Designing a nanobody against DsrE

The target is the bacterial sulfur reduction protein DsrE, and the binder is a nanobody, a single antibody domain. Every structure and binding effect described here, however plausible, is a computed prediction rather than a measurement.

Target sequence, possibly one domain of the protein: MSEEKEKIVFVATHAGEDPERATFPLMLANAAQSMDMEAVVVLQGDGVYLAKKGYADDITFPGLTPLKQLVENYVANGGKFLT

Starting nanobody: QVQLQESGGGLVQAGGSLRLSCKASGITLSNILMTWYRQAPGKERELVALIYNARLTFTVDSVKGRFTISRDNVQNTVYLEMNNLKPEDTAVYYCNADDSLIDEEYWGQGTQVTVSS

Computed backbone of the complex, before any changes:
């Protein structure tokens, strides 16, 4: 039997209207994946727009990794968005 | 009622250390994003570090290796351990709690950190 990964859920409630807050769930999800956890991002409120292809491409905040890169890494590592 | 109270600030010489505390009441820290921000006079507020549960942390590059964020679930308190302090670290430090389940954000009143050269 394979050993199950620890699973952690992040709720994303912001999008382009608040770039800093939009970025935090994806930063945390990437960090969880680097620790070999399964990360699940649940989109609520304005956060549902993050699931739209291309929407996150221009969302940035000074000092933080661009949201586009975080989303791409998240998905490449098996991350899914739930609504 | 949710309240965040920062403490542990003060005046310290460059190279010194301080430990800031943010005690939360009216809220349990599980699944709450806790963040330290700072704001120097004439500057915009900036992110310093954040923690989600005991293991997921982030620290901005300007303080990485010098500042450590942690939390104590029994005391319902988040800490910012600041080492090798520099004059440019002088600011008011604010604690923030973000409960994304109810889309609510809470701020403390801030604690002053002054680093003399």
């Amino acid at each position: 039997m394979s050993e199950e990964k620890e699973k952690i859920v992040f709720v994303a409630t912001h999008a382009g209207e608040d770039p800093e807050r939009a970025t935090f769930p994806l930063m945390l999800a990437n960090a969880a994946q680097s620790m070999d956890m399964e990360a699940v991002v649940v989109l609520q409120g304005d956060g549902v727009y993050l699931a739209k292809k291309g929407y996150a491409d221009d969302i940035t905040f000074p000092g933080l990794t661009p949201l586009k890169q975080l989303v791409e890494n998240y998905v490449a590592n098996g991350g899914k968005f739930l609504t | 009622q949710v309240q965040l109270q920062e403490s542990g600030g003060g005046l310290v010489q460059a190279g010194g250390s301080l430990r800031l505390s943010c005690k939360a009441s009216g809220i349990t820290l599980s699944n709450i994003l806790m963040t330290w921000y700072r704001q120097a006079p004439g500057k915009e507020r900036e992110l310093v570090a954040l923690i989600y549960n005991a293991r997921l942390t982030f620290t901005v590059d300007s303080v990485k290796g010098r500042f450590t964020i942690s939390r104590d679930n029994v005391q319902n308190t988040v800490y910012l351990e600041m080492n090798n302090l520099k004059p440019e670290d002088t600011a008011v430090y604010y604690c923030n709690a973000d409960d994304s389940l109810i889309d609510e954000e809470y701020w403390g009143q801030g604690t002053q950190v002054t680093v003399s050269s």

Residues are numbered sequentially along each chain, not by an antibody scheme. The starting design covers a largely hydrophobic face of DsrE. Binder residues L33 in CDR1, L47 in the framework and L50 in CDR2 gather around target F24, on a helix. Further along CDR2, Y52 lies against target I8, F10 and L28 and hydrogen bonds to the backbone of target V9. Binder L56 meets target F10, A31 and A32, while binder F58 rests on target M27 and L64.

There are polar contacts too. In CDR3, N96, D98 and E105 converge on target R21, and D103 hydrogen bonds to target T13, with S100 touching target V11. Framework Y37 hydrogen bonds to target E20, and R55 in CDR2 pairs with target E6.

Each candidate is made from, and compared with, the best design so far, called the reference. Swaps always name binder residues.

Candidate 1. N96W and D98A, both in CDR3, weaken predicted binding. A hydrogen bond and a salt bridge to target R21 give way to a tryptophan lying against target R21 and F24, and an alanine with no steady partner. Binder S100 and D103 also lose their contacts with target V11 and T13, which suggests that the disturbance spreads along the loop. The starting design remains the reference.

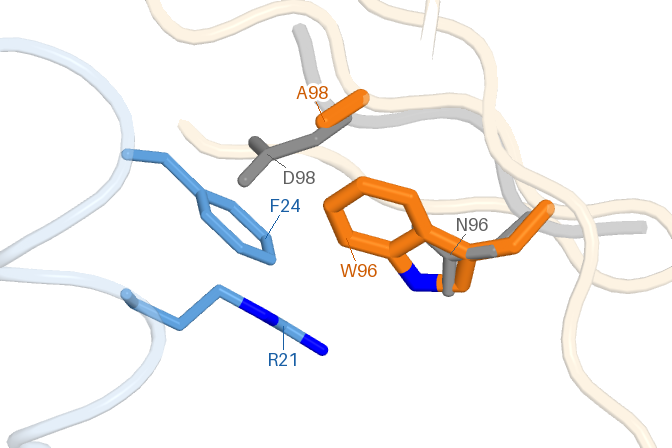
N96W and D98A beside target R21 and F24, with old side chains in gray, new ones in orange and target residues in blue. In every panel, a dashed line is a polar contact in that particular model; the description keeps to bonds found in a majority of the models.

Candidate 2. With F58W in CDR2 and S100L in CDR3, predicted binding is about the same. The larger ring meets the same target residues, M27 and L64, and the leucine only grazes target V11, T13 and L28. Binder L47 and D103 pick up target L64 and H14 respectively, but binder N96 loses its hydrogen bond to R21. Gains and losses may cancel, and neither swap is kept.

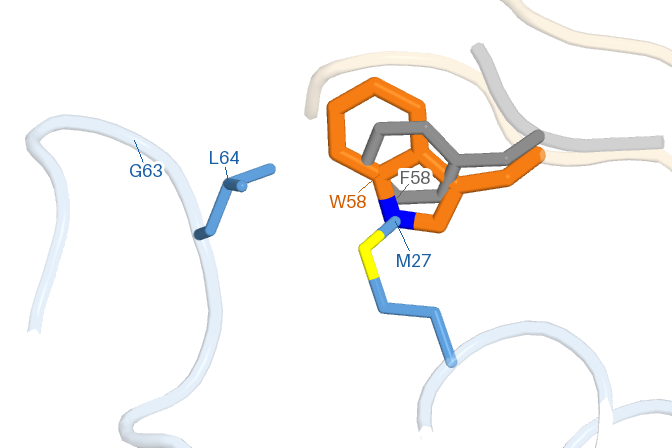
F58W with target M27, G63 and L64.

Candidate 3. Pairing L50V in CDR2 with S100L makes predicted binding far weaker. The valine still touches target F24 and adds M27, while L100 just brushes target V11, so the contacts do not explain the drop. Since S100L was tolerated in the previous candidate, suspicion falls on the valine, whose short, beta-branched shape may fit the target helix poorly.

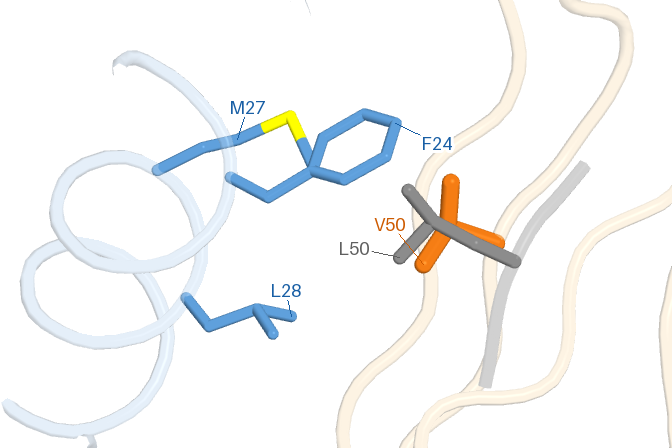
L50V beside target F24, M27 and L28.

Candidate 4. The CDR3 swaps N96E and E105W give weaker predicted binding. The salt bridge to target R21 moves from binder position 105 to 96, replacing a hydrogen bond there, and the tryptophan leans on that arginine. Binder L50 also reaches target L28. An acid may be better placed at 105 than at 96, though the two swaps cannot be separated.

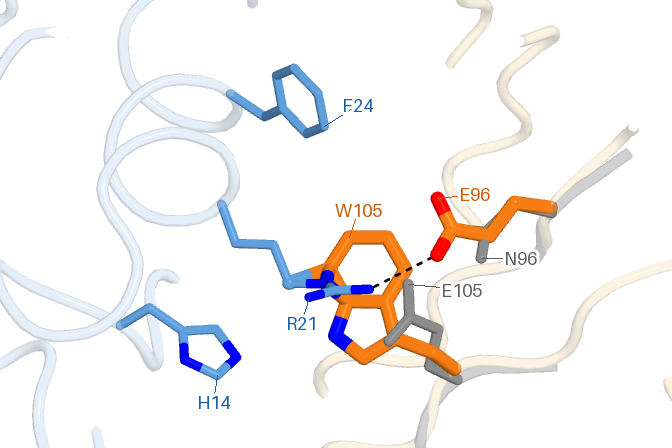
N96E and E105W with target H14, R21 and F24.

Candidate 5. Y52H in CDR2 and S100H in CDR3 leave predicted binding much weaker. The nanobody can no longer be placed reliably, so there are no new contacts to read. The tyrosine had covered target I8, F10 and L28, and a smaller, more polar histidine plausibly suits that greasy patch less well. The histidine at 100 may contribute too.

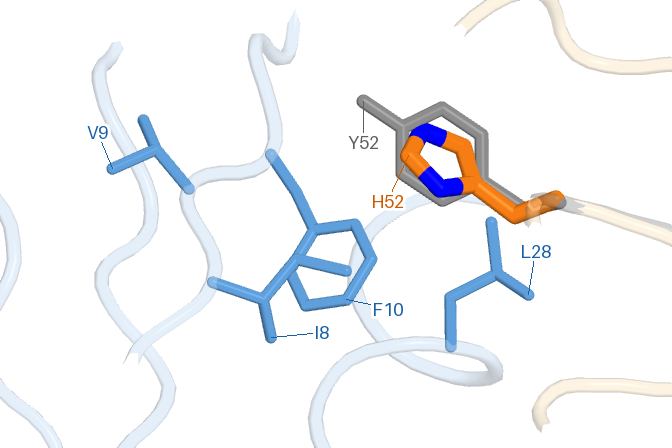
Y52H among target I8, V9, F10 and L28.

Candidate 6. Y52F in CDR2 and E105D in CDR3 make predicted binding stronger. Phenylalanine keeps the ring against target I8, F10 and L28 but gives up the hydrogen bond to the V9 backbone. Aspartate holds the salt bridge to target R21 with a shorter side chain. Burying the hydroxyl may have cost more than its bond returned, or the shorter acid may lose less freedom on binding. Both swaps carry forward into the new reference.

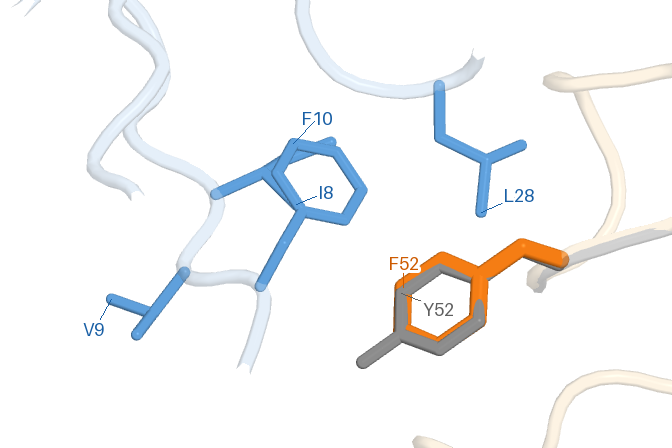
Y52F with target I8, V9, F10 and L28.

Candidate 7. Combining the reversal F52Y with S100L weakens predicted binding. The tyrosine occupies the same hydrophobic patch, this time without the backbone hydrogen bond. L100 skims target V11 and L28, and binder D103 gains a hydrogen bond to target H14. The result fits a preference for a purely nonpolar ring at 52, although the second swap prevents a clean test.

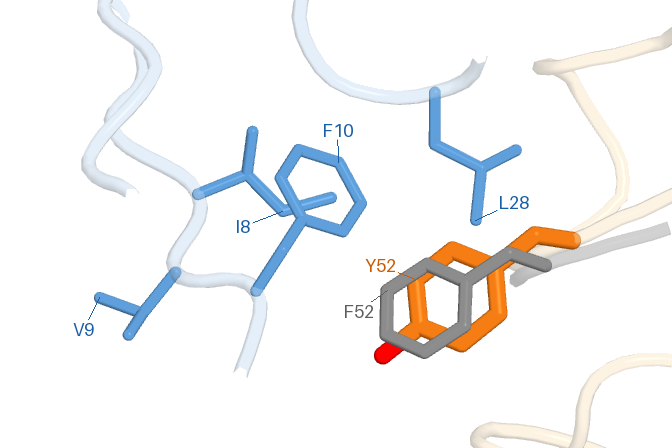
F52Y beside target I8, V9, F10 and L28.

Candidate 8. After L56M in CDR2 and D103V in CDR3, predicted binding is weaker. Methionine keeps target F10 and A32, leaves A31 and stretches to I8, M35 and M37. Valine cannot make the aspartate's hydrogen bond to target T13 and finds no lasting contact of its own. The wider reach at 56 either brings no benefit or fails to cover the loss at 103.

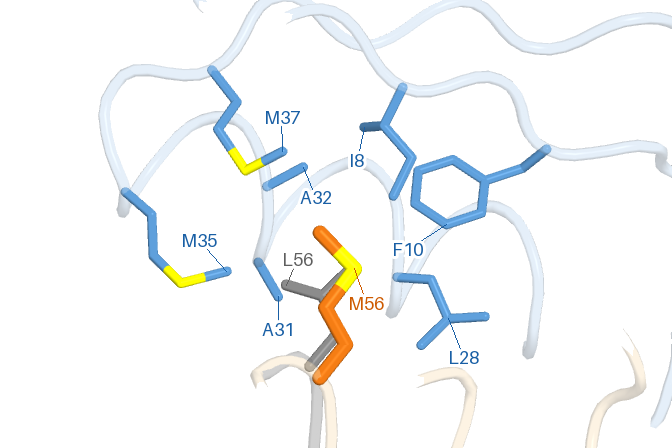
L56M amid target I8, F10, A31, A32, M35 and M37.

Candidate 9. L50R and D105T weaken predicted binding sharply, and no dependable arrangement of the complex emerges. The first swap puts a charge where leucine lay against target F24, and the second removes the charge that paired with target R21. Either mismatch could account for the result.

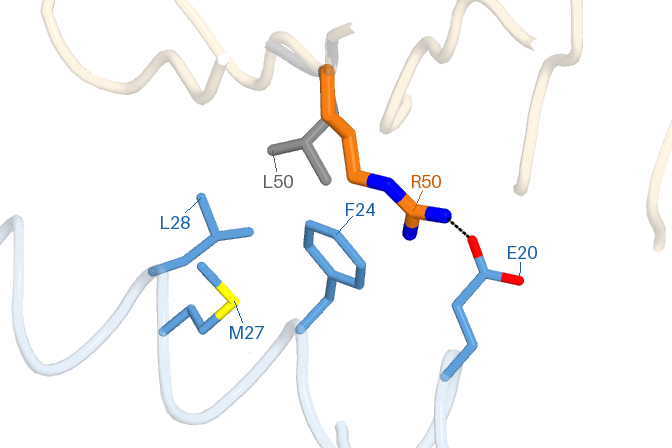
L50R near target E20, F24, M27 and L28.

Candidate 10. With F52S and D105E, predicted binding is far weaker, and the nanobody's position is uncertain. Glutamate at 105 already formed a salt bridge to target R21 in the starting design, so the serine is the likelier cause. It is small and polar, and probably leaves target I8, F10 and L28 without the cover a ring provides.

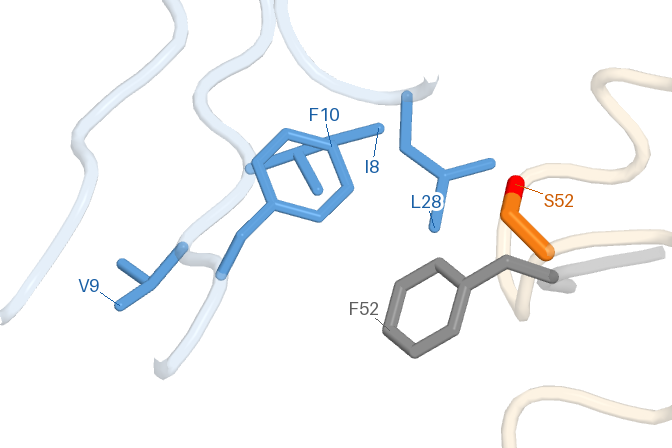
F52S laid onto the reference's pose, with target I8, V9, F10 and L28.

Candidate 11. The CDR2 swaps L50I and L56G produce much weaker predicted binding, with no trustworthy model of the contacts. Glycine removes the side chain that met target F10, A31 and A32 and may loosen the loop. Isoleucine keeps position 50 hydrophobic but branches closer to the backbone, which could alter the fit against target F24.

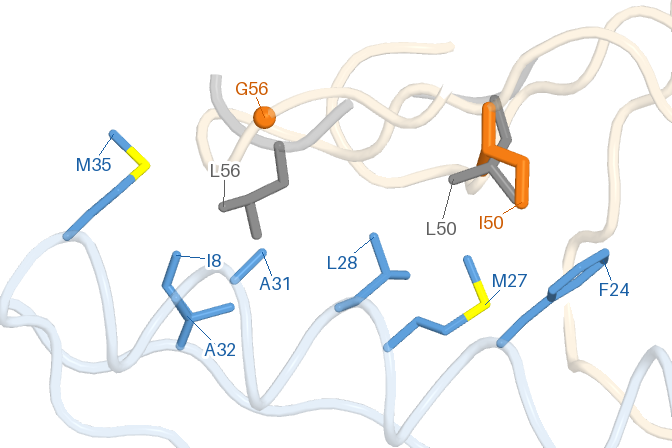
L50I and L56G laid onto the reference's pose, near target F24, M27, L28, A31 and A32.

Candidate 12. L50F and D98W leave predicted binding essentially unchanged. Phenylalanine extends from target F24 to M27 and L28, and tryptophan trades the salt bridge for contact with target H14, R21 and F24. Binder L101 takes over target V11 from S100, binder D103 switches its hydrogen bond from target T13 to H14, and binder L47 reaches target L64. There seems to be room for large rings here, but with no net gain the reference stays.

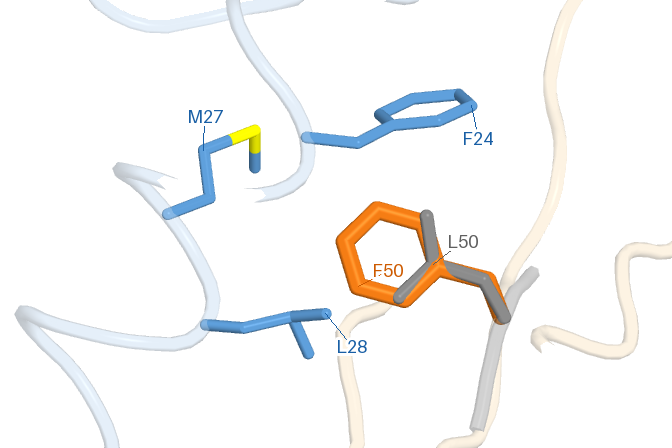
L50F against target F24, M27 and L28.

Candidate 13. L56E together with D98A makes predicted binding far weaker, and the complex cannot be modelled with confidence. Glutamate brings a charge to the nonpolar site formed by target F10, A31 and A32, where shedding water is likely to be costly. Alanine drops a salt bridge to target R21 and offers little surface in exchange.

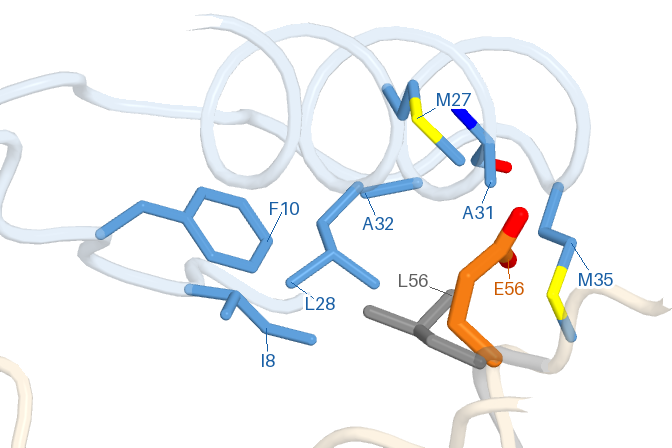
L56E laid onto the reference's pose, among target I8, F10, L28, A31 and A32.

Candidate 14. L50V and L56I greatly weaken predicted binding. The valine touches target M27 and L28 as well as F24. The isoleucine keeps target F10 but moves from A31 and A32 to I8 and L28, and binder L33 also reaches L28. These contacts alone do not explain so large a loss. Both swaps replace leucine with a beta-branched residue, so shape may matter here as much as hydrophobicity.

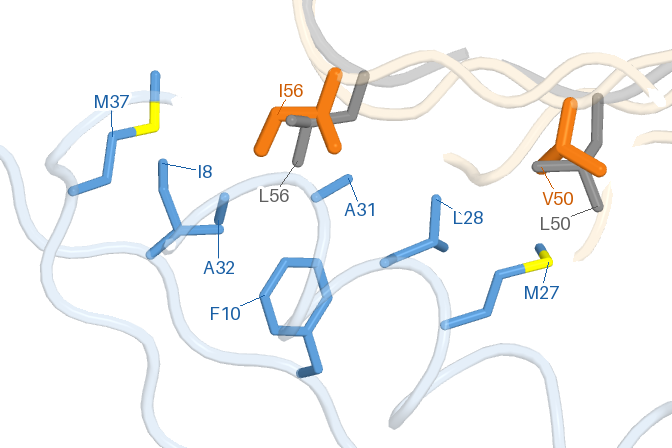
L50V and L56I with target I8, F10, M27, L28, A31 and A32.

Candidate 15. With N53W in CDR2 and S100I in CDR3, predicted binding is much weaker, and no reliable placement is found. The asparagine had only glanced off target I8, and the serine had touched target V11. The bulkier replacements might crowd the target strands or reshape their own loops, but the cause remains open.

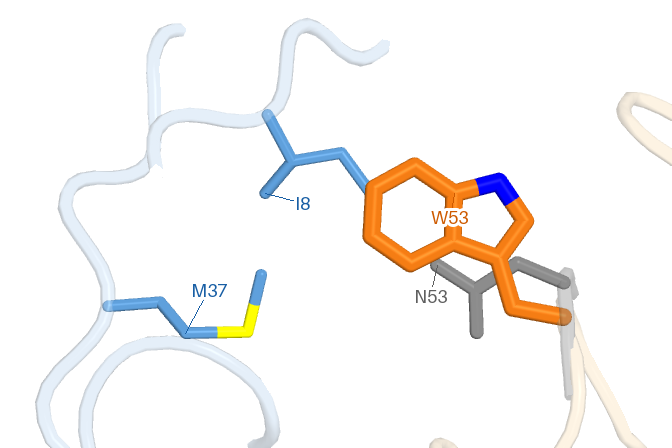
N53W near target I8 and M37.

Candidate 16. R55Y and F58Y, both in CDR2, lead to weaker predicted binding. Y55 keeps the arginine's contact with target M35 but loses the salt bridge to target E6. Y58 stays on target M27 and L64 and adds a hydrogen bond to the backbone of G63, while binder Y37 gains one to target R21. The lost charge pair may outweigh these new bonds.

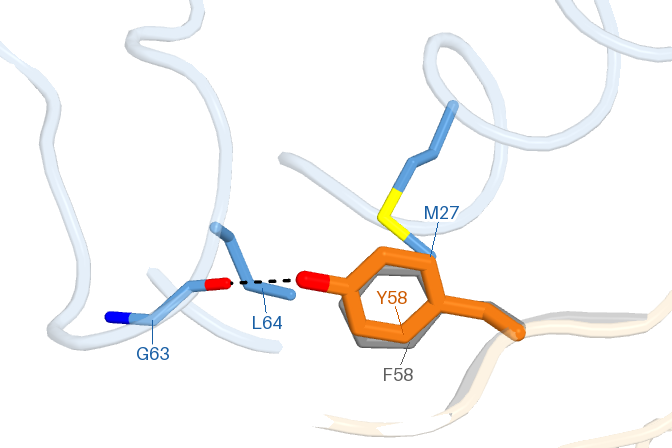
F58Y beside target M27, G63 and L64.

Candidate 17. D98L and S100L, both in CDR3, lead to stronger predicted binding. L98 gives up the salt bridge to target R21 and settles against target F24, while L100 makes only light contact with target V11 and L28. Binder L33 gains target L28, binder L47 gains target L64, and binder D103 moves its hydrogen bond from target T13 to H14. Fuller hydrophobic cover around F24 is a plausible reason, with other acids still serving R21, but neither swap is tested alone. Both are kept.

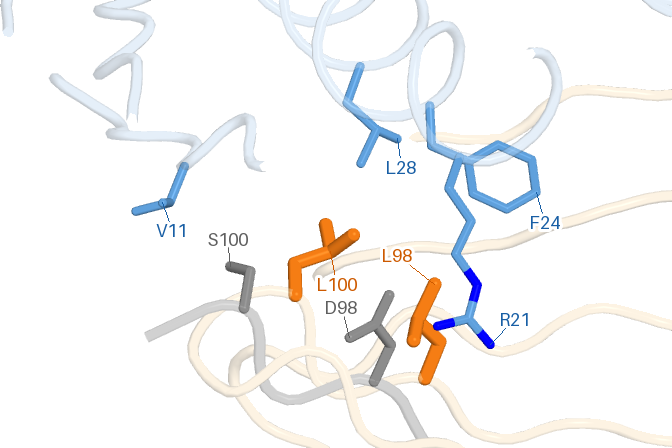
D98L and S100L with target V11, R21, F24 and L28.

The best design overall is candidate 17, which carries Y52F, D98L, S100L and E105D. Its predicted binding is stronger than that of the starting design, and its interface is modelled with confidence.

Final nanobody: QVQLQESGGGLVQAGGSLRLSCKASGITLSNILMTWYRQAPGKERELVALIFNARLTFTVDSVKGRFTISRDNVQNTVYLEMNNLKPEDTAVYYCNALDLLIDEDYWGQGTQVTVSS

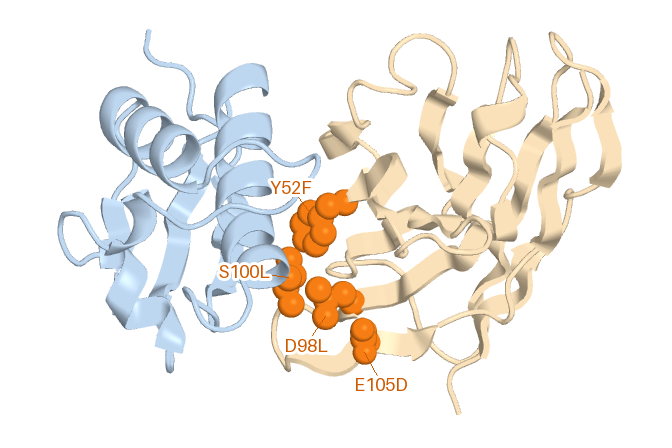
The whole final complex, with the target in pale blue, the binder in pale orange and the side chains that differ from the start as orange spheres.

So what does DsrE want from a binder? Because the swaps come in pairs, lessons about single positions are inferences, but the predictions favor a closely fitted hydrophobic center. In CDR2, that means phenylalanine at 52 against target I8, F10 and L28, leucine at 56 against target F10, A31 and A32, and an aromatic ring at 58 over target M27 and L64. Around target F24 they favor binder leucines at 33, 47, 50 and 98. Phenylalanine at 50 is tolerated alongside tryptophan at 98. Leucine at 100 belongs to the best design but makes little contact, leaving target V11 mainly to binder L101.

Around that center, the predictions favor complementary polar groups: binder R55 for target E6, binder Y37 for target E20, and aspartates at 103 and 105 for target R21, with D103 also hydrogen bonding to target H14. The salt bridge from position 98 appears expendable when a sizeable hydrophobic side chain takes its place.

The predictions disfavor designs with charged or beta-branched residues at 50 or 56, glycine at 56, smaller polar residues at 52, or alanine at 98. Designs that give up the charge at 55, 103 or 105 also fare worse. Extra contacts alone are a poor guide, since several candidates touch new parts of the target and still have weaker predicted binding.